Designing a Minibinder Against a DUF305 Domain Protein

The target is a DUF305 domain-containing protein from Actinomycetota.

Target sequence: MTAIIPHHRAAIQMAELDLERGESPDIRTHAENIIANQQHQIDQFTRWLDEWHGLTPEEAKEEAPREARREMAKMDRETEQMIEELRRVEEGEGFDKAFVVRMIPHHQGGIIEFLEPQSRAPHAELRVAAATGILNQEAEVVDFRTWLSAQEGED

Starting design: MSLYELRDEFQQLANKMLENGDDDDDIYRLIIVGLEEMKQYSKDEIDEIERADGDDSFSKEEIKNLKKIIKLMEEFIEDLKDEISQ

Co-folded model of the target and the binder:
């Protein structure tokens, strides 16, 4: 749960850049859906951290075991680099491709992060939310891959 | 059945189970069904990338991630089945 919030925040940041600089209507629709869906999960997980543990997301991060904090810091650095690379891409159709190419592995990482909570979280609500997140992100990955294939076929 | 239809059906059923206070075993069974479907979708995606002769570094990374996801799904399916065998 603690690592999912920064993962979702990064996805939202990238999606916001695509709304500013992308031009594909299909990719804009996906960017809007990412922002809405992943903000909803951030709000949901933030509420559960407070209700179940009395923690903010920042407090939960600080209280995480040292190994988990190390992994989150590594993920934060990788995500920061990805966002900076995306900020250097000019607006237009090339931006949509740069966004999609980066969002696919980012979503796959999120799917991997959700598998354990889906199966092992003590709260059924968290297990269901993790399962929903897995299905939603995989559906988006399949659509992104299909879109990329359609662009390559135009060559 | 598309992944969006699977998501919507899962969410509808899972939310009803939560509202009714249903047994955790029923939620675990539903999760197993979802994982089995997801596993098959992931295998089909690998086949599709390989059929398109996806030999570049991006395609190789995608296949690596999908294989990791499939392996983890298989492990968690087994774990969940053991939980409900009690």
């Amino acid at each position: 749960m603690t690592a999912i919030i920064p993962h979702h925040r990064a996805a939202i940041q990238m999606a916001e850049l695509d709304l500013e600089r992308g031009e594909s209507p299909d990719i804009r629709t996906h960017a809007e859906n990412i922002i809405a869906n992943q903000q909803h999960q951030i709000d949901q997980f933030t509420r559960w951290l407070d209700e179940w543990h009395g923690l903010t997301p920042e407090e939960a991060k600080e209280e995480a075991p040292r190994e988990a904090r190390r992994e989150m810091a590594k993920m934060d650095r990788e995500t920061e680099q990805m966002i900076e690379e995306l900020r250097r891409v000019e607006e237009g159709e090339g931006f949509d491709k740069a966004f999609v190419v980066r969002m696919i592995p980012h979503h796959q990482g999120g799917i991997i992060e959700f598998l354990e909570p889906q199966s092992r979280a003590p709260h059924a609500e968290l297990r269901v939310a993790a399962a929903t997140g897995i299905l939603n992100q995989e559906a988006e990955v399949v659509d992104f891959r299909t879109w990329l294939s359609a662009q390559e076929g135009e060559d | 059945m598309s992944l969006y239809e699977l998501r919507d059906e899962f969410q509808q059923l899972a939310n009803k189970m939560l509202e009714n206070g249903d047994d955790d075993d029923d939620i675990y069974r539903l999760i197993i069904v979802g994982l089995e479907e997801m596993k098959q979708y992931s295998k089909d995606e690998i086949d599709e990338i390989e059929r398109a002769d996806g030999d570049d570094s991006f395609s190789k990374e995608e296949i690596k991630n999908l294989k990791k996801i499939i392996k983890l799904m298989e492990e968690f399916i087994e774990d969940l089945k053991d939980e409900i065998s009690q």

The 86-residue binder lays three helices against a helical face of the target. Helix 1 runs along the target from Ala124 to Asp143, helix 2 reaches from target Gln118 and Arg127 to Arg145, and helix 3 follows the target from Val101 to Arg120. All structures and binding effects described here are computed predictions, not measurements. Each step makes several mutations in the best binder so far, the incumbent, and is judged against it.

Step 1. Mutating leucine 66 to proline, leucine 72 to phenylalanine and leucine 80 to isoleucine is predicted to lower binding. All lie in helix 3. Phe72 still packs against target Ile112 and Leu115, and Ile80 against target Ser119. Position 66 only grazes the target, but proline lacks the amide hydrogen a helix needs, so distortion is a plausible cause.

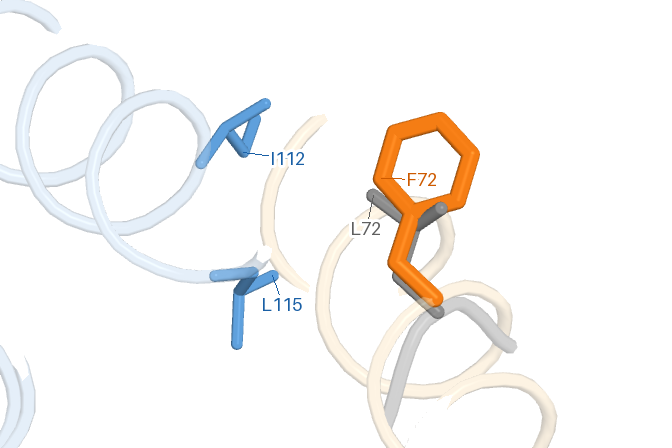
Leucine 72 to phenylalanine beside target Ile112 and Leu115, with the old side chain gray, the new one orange and target residues blue. Here and below, any dashes link polar atoms that lie close in one sampled model; the text follows the consensus of the predictions, so the two can differ.

Step 2. After leucine 18 to glycine, phenylalanine 58 to valine and leucine 72 to alanine, predicted affinity falls sharply. In the incumbent, Leu18 covers target Ala124, Glu125 and Val128, Phe58 rests on target Val101, Ile104 and Leu148, and Leu72 meets target Ile112 and Leu115. Shrinking all three probably removes too much hydrophobic surface, although the mutant cannot be placed reliably enough to inspect.

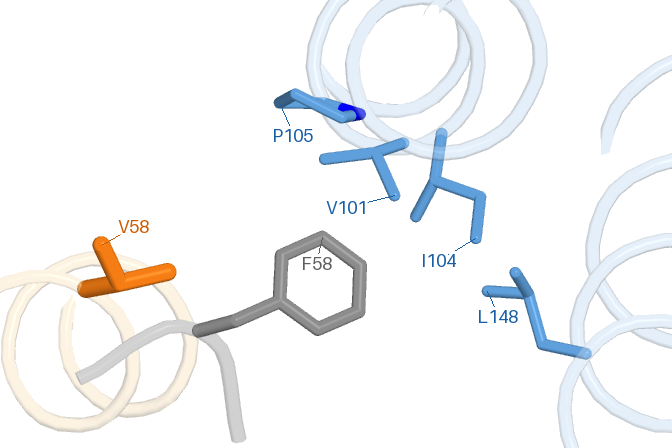
Phenylalanine 58 to valine, with target Val101, Ile104, Pro105 and Leu148.

Step 3. Changing tyrosine 4 to phenylalanine, arginine 7 to isoleucine and leucine 80 to isoleucine seems to hurt binding in the model. Without its hydroxyl, residue 4 cannot hydrogen bond to target Asp143, and it also leaves target Ala139. Ile7 keeps target Leu135 but loses Asn136, while Ile80 stays on target Ser119. A looser hold by helix 1 may explain the decline.

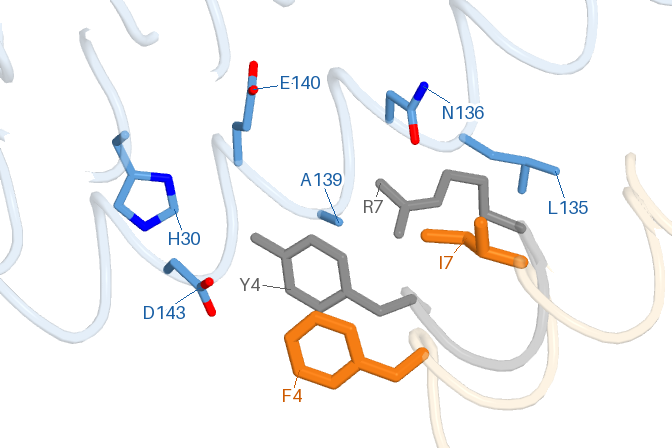
Arginine 7 to isoleucine and tyrosine 4 to phenylalanine, near target Leu135, Asn136, Ala139 and Asp143.

Step 4. Introducing arginine 7 to asparagine, isoleucine 31 to tyrosine and glutamate 62 to isoleucine is expected to weaken binding greatly. Asn7 loses target Asn136. In helix 2, the bulkier Tyr31 trades target Gln118 for Arg127, whose salt bridge with binder Asp24 disappears. Ile62 gives up a salt bridge to target Arg145, though it packs on target Ile104 and Gln108. The cost cannot be divided among these changes.

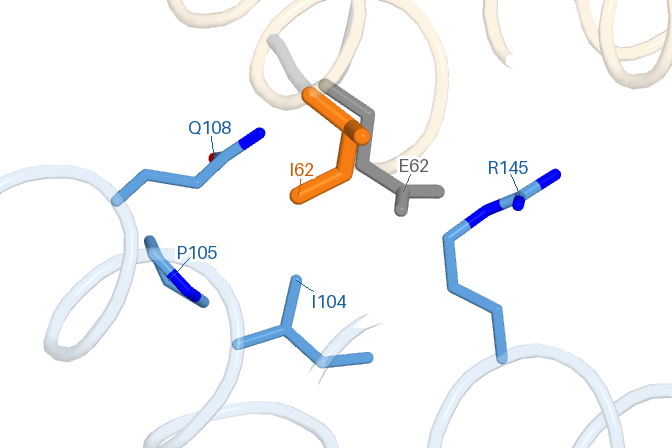
Glutamate 62 to isoleucine, with target Ile104, Gln108 and Arg145.

Step 5. With asparagine 15 to alanine, isoleucine 49 to valine and leucine 66 to isoleucine, computed affinity is maintained, and the incumbent stays. Asn15 only brushes target Val128, so alanine forfeits little. Val49 still packs against target Arg145, and Ile66 remains at the fringe of target Gln108 and Arg145. These edge positions appear to accept modest changes.

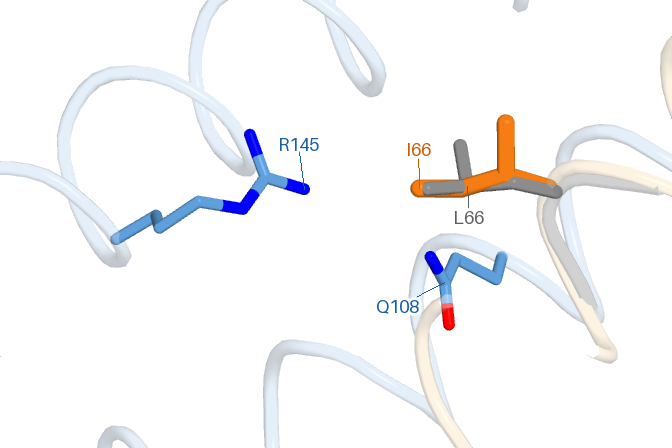
Leucine 66 to isoleucine, near target Gln108 and Arg145.

Step 6. The combination of phenylalanine 10 to serine, alanine 14 to histidine and isoleucine 49 to valine seems to hurt predicted binding badly. Phe10 spans target Val128, Ala131 and Leu135, whereas the small, polar serine scarcely reaches Leu135. His14 puts a larger polar ring against target Val128. Since Val49 is tolerated in step 5, the helix 1 pair is the likelier cause.

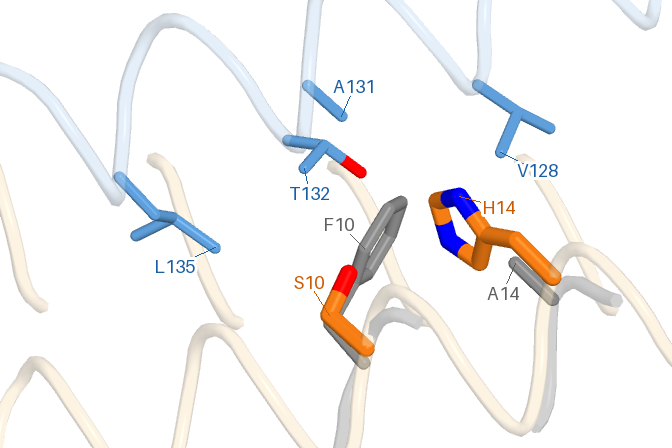
Phenylalanine 10 to serine and alanine 14 to histidine, facing target Val128, Ala131 and Leu135.

Step 7. Mutating glutamine 11 to lysine, glutamate 45 to lysine and lysine 68 to arginine is predicted to lower binding steeply. Lys11 packs on target Thr132, and Arg68 keeps target Ile112. The conspicuous change is in helix 2, where Glu45 forms a salt bridge with target Arg145. Lysine sets a positive charge beside that arginine, and repulsion probably contributes to the loss.

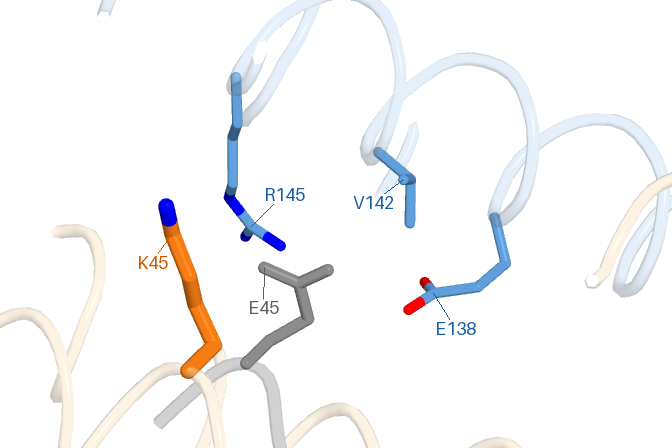
Glutamate 45 to lysine, with target Glu138, Val142 and Arg145.

Step 8. Following leucine 6 to phenylalanine, tyrosine 41 to alanine and glutamate 62 to aspartate, predicted affinity increases. Phe6 offers target Leu135 a broader hydrophobic face. Tyr41 has no stable contact to lose, and alanine just reaches target Glu138. The shorter Asp62 leaves target Ile104 but keeps the Arg145 salt bridge and adds a hydrogen bond to target Gln108. Any of these may help, and all three pass into the new incumbent.

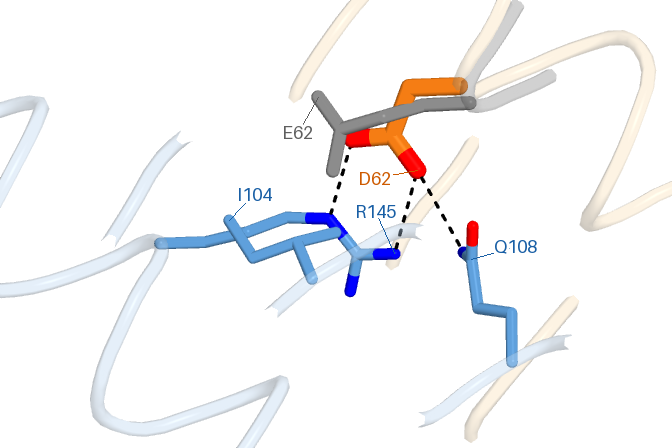
Glutamate 62 to aspartate, among target Ile104, Gln108 and Arg145.

Step 9. Changing isoleucine 27 to leucine, leucine 35 to alanine and phenylalanine 76 to asparagine seems to help binding in the model. Residue 27 remains marginal, and Ala35 largely withdraws from target Gln118. Phe76 lies across target Leu115, Glu116 and Ser119, whereas asparagine hydrogen bonds to target Gln118, Ser119 and the Leu115 backbone. An amide plausibly suits this polar patch, and the smaller residue 35 may give it room. This design becomes the incumbent.

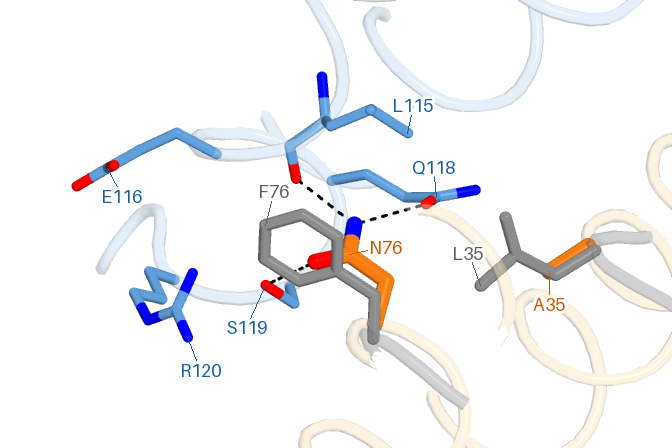
Phenylalanine 76 to asparagine and leucine 35 to alanine, around target Leu115, Gln118 and Ser119.

Step 10. Introducing arginine 7 to lysine, glutamine 11 to proline and leucine 18 to methionine is expected to leave binding intact, so the incumbent stands. Lys7 loses the hydrogen bond to target Asn136 but packs on Leu135 and Ala139, suggesting that this bond is dispensable. Met18 covers the same target residues as leucine. Pro11 draws back from target Thr132, and the contacts do not explain why this helix tolerates proline.

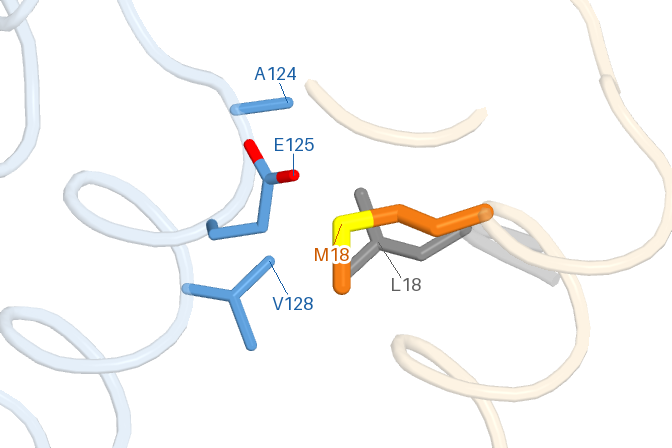
Leucine 18 to methionine, against target Ala124, Glu125 and Val128.

Step 11. After methionine 38 to valine, alanine 41 to glutamate and glutamate 45 to isoleucine, computed affinity holds steady, and none is adopted. Val38 exchanges target Ile111 for Leu135 while keeping Ile134 and Glu138. Glu41 packs on target Glu138 and Val142. Ile45 retains target Val142 and loses the Arg145 salt bridge, but also removes a negative charge near target Glu138. Those effects may offset one another.

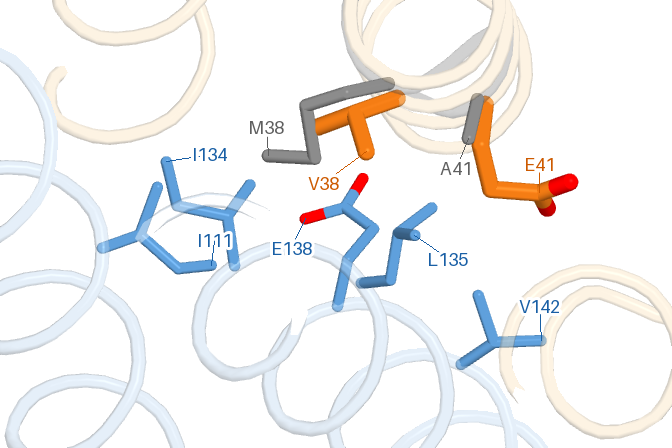
Methionine 38 to valine and alanine 41 to glutamate, with target Ile134, Leu135, Glu138 and Val142.

Step 12. Together, tyrosine 4 to aspartate, isoleucine 31 to leucine and glutamate 45 to tyrosine seem to hurt predicted binding. Asp4 replaces a hydrogen bond to target Asp143 with a like charge. Ile31 now touches target Gln118, Arg127 and Ala131, but leucine keeps only Arg127. Tyr45 packs on target Arg145 without a salt bridge and loses Val142. Each is a plausible liability.

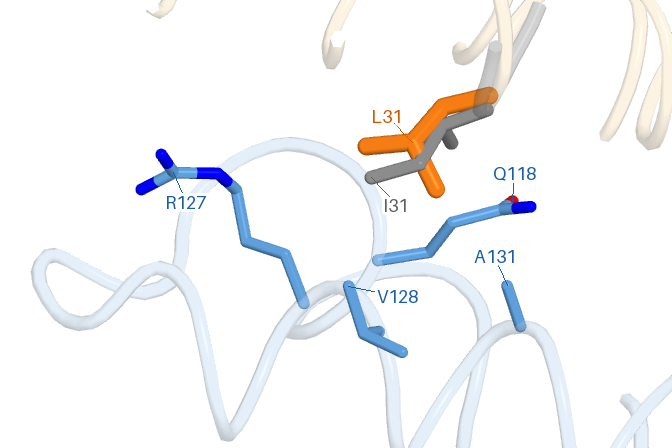
Isoleucine 31 to leucine, with target Gln118, Arg127 and Ala131.

Step 13. Mutating arginine 7 to tryptophan, methionine 38 to valine and aspartate 62 to threonine is predicted to raise binding. The broad indole of Trp7 retains target Leu135 and Asn136 and adds Asn37 and Thr132. Nearby, binder Tyr4 shifts its hydrogen bonding from target Asp143 to His30 and Glu140. Val38 packs as in step 11, and Thr62 surrenders the bonds to target Gln108 and Arg145. The wider reach of helix 1 probably supplies the gain, and all three mutations enter the incumbent.

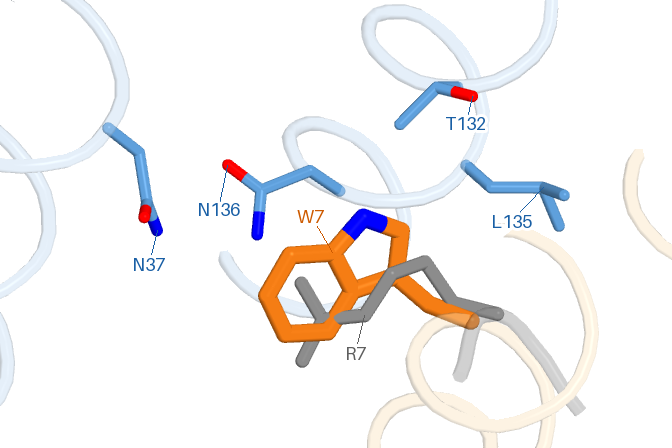
Arginine 7 to tryptophan, with target Asn37, Thr132, Leu135 and Asn136.

Step 14. With aspartate 24 to tryptophan, phenylalanine 58 to alanine and asparagine 76 to tyrosine, predicted affinity drops sharply. Trp24 swaps the salt bridge to target Arg127 for packing on Ala124 and Val128. Ala58 loses the hydrophobic patch of target Val101, Ile104 and Leu148. Tyr76 packs on target Leu115, Gln118 and Ile134 without asparagine's hydrogen bonds. The new packing apparently cannot repay these losses.

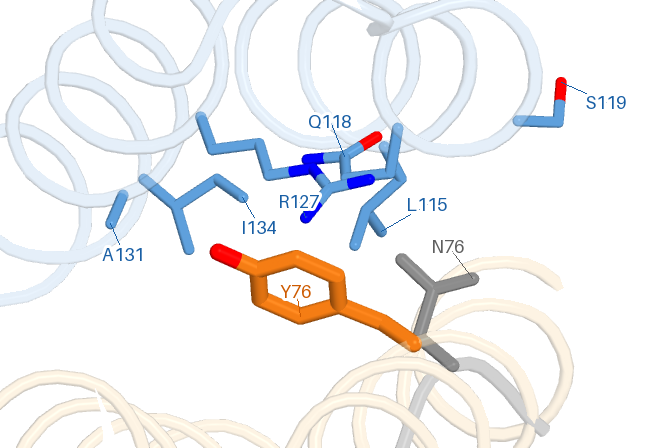
Asparagine 76 to tyrosine, near target Leu115, Gln118, Ser119 and Ile134.

Step 15. Changing aspartate 24 to tyrosine, isoleucine 31 to glutamate and asparagine 76 to methionine seems to hurt binding severely in the model. No reliable arrangement of the complex emerges, so any explanation rests on the old contacts. Tyrosine cannot form a salt bridge with target Arg127, glutamate brings charge to a packing position by target Ala131, and methionine cannot reproduce the amide's bonds to target Gln118 and Ser119.

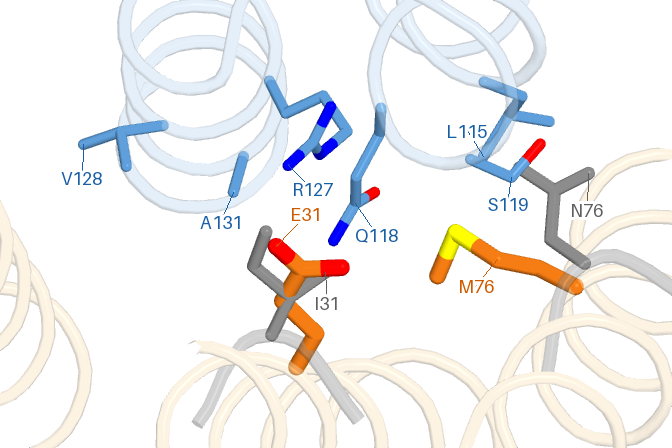
Asparagine 76 to methionine and isoleucine 31 to glutamate, with target Leu115, Gln118, Ser119 and Ala131.

Step 16. Introducing phenylalanine 6 to tyrosine, leucine 18 to methionine and aspartate 24 to asparagine is expected to lower binding. Tyr6 stays on target Leu135, and Met18, tolerated in step 10, keeps leucine's contacts. Neutral Asn24 loses the salt bridge to target Arg127, and binder Tyr4 loses its hydrogen bond to target Glu140. Either loss could contribute, as could the hydroxyl added near the hydrophobic target Leu135.

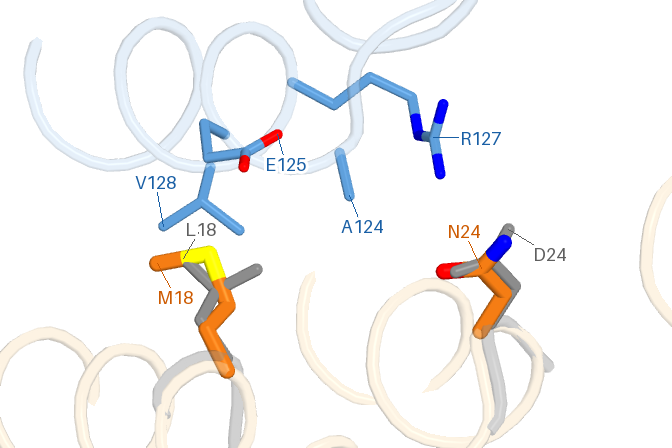
Leucine 18 to methionine and aspartate 24 to asparagine, near target Ala124, Glu125, Arg127 and Val128.

Step 17. Following aspartate 24 to glutamate, leucine 27 to phenylalanine and leucine 66 to isoleucine, computed affinity is maintained, and the incumbent is kept. The longer acid preserves the salt bridge to target Arg127, and Ile66 still only grazes target Gln108. Phe27 makes fuller contact with target Val128, though with no evident net benefit.

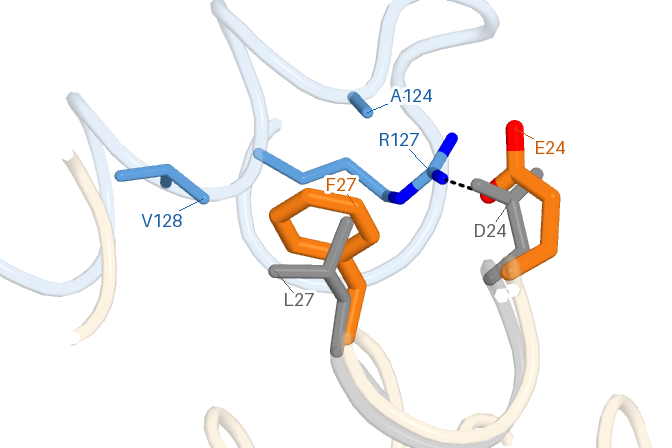
Aspartate 24 to glutamate and leucine 27 to phenylalanine, with target Ala124, Arg127 and Val128.

Step 18. Aspartate 24 to valine, lysine 68 to tyrosine and aspartate 79 to glutamate together seem not to matter for predicted binding, and the incumbent remains. Val24 makes no lasting contact, but binder Glu83 takes over the pairing with target Arg127. Tyr68 stays on target Ile112, and Glu79 keeps the salt bridge to target Arg120 while adding a hydrogen bond to Ser119. These new bonds may compensate for the missing aspartate.

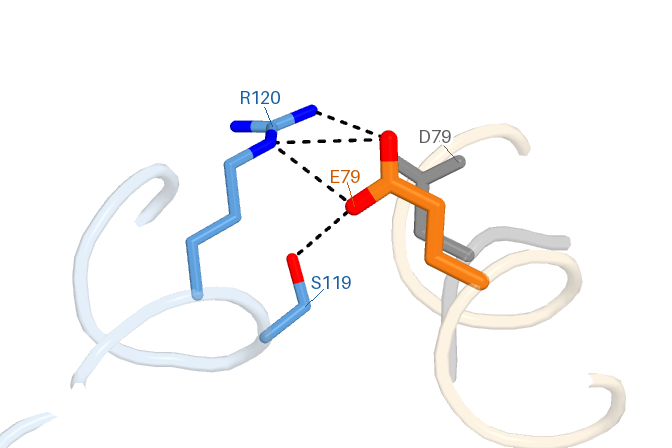
Aspartate 79 to glutamate, beside target Ser119 and Arg120.

The best design is the incumbent from step 13, which has a confidently modelled interface and is predicted to bind far better than the start. It carries Phe6, Trp7, Leu27, Ala35, Val38, Ala41, Thr62 and Asn76.

Final design: MSLYEFWDEFQQLANKMLENGDDDDDLYRLIIVGAEEVKQASKDEIDEIERADGDDSFSKETIKNLKKIIKLMEENIEDLKDEISQ

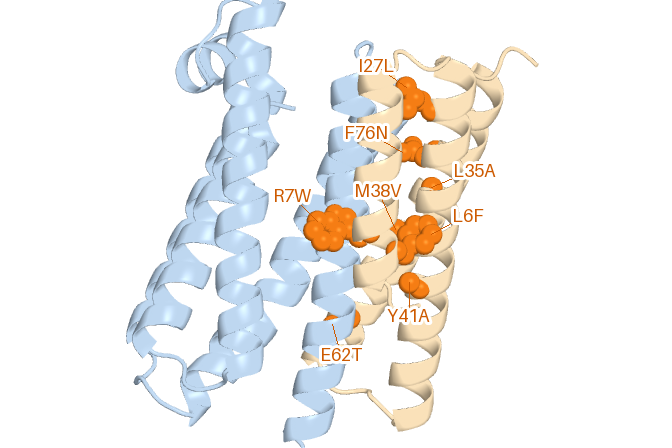
The final complex, with the target pale blue, the binder pale orange and side chains that differ from the start as orange spheres.

Because the mutations come in groups, lessons about single positions are inferences. The predictions favor aromatic residues on binder helix 1: tyrosine at 4, bonding to target His30 and Glu140, and Phe6, Trp7 and Phe10 around target Leu135. They also favor Leu18 by target Val128, Ile31 by target Ala131, Phe58 on target Val101, Ile104 and Leu148, and aliphatic residues at 69 and 72 along target Ile111, Ile112 and Leu115.

Among polar contacts, the predictions favor asparagine at binder position 76, facing target Gln118 and Ser119, and acids near target Arg120, Arg127 and Arg145, although the salt bridges from binder positions 24, 45 and 62 can each be given up in some combinations. They disfavor shrinking Phe10 or Phe58, replacing Tyr4 or Ile31, putting a bulky residue at 76, and placing like charges beside target Asp143 or Arg145.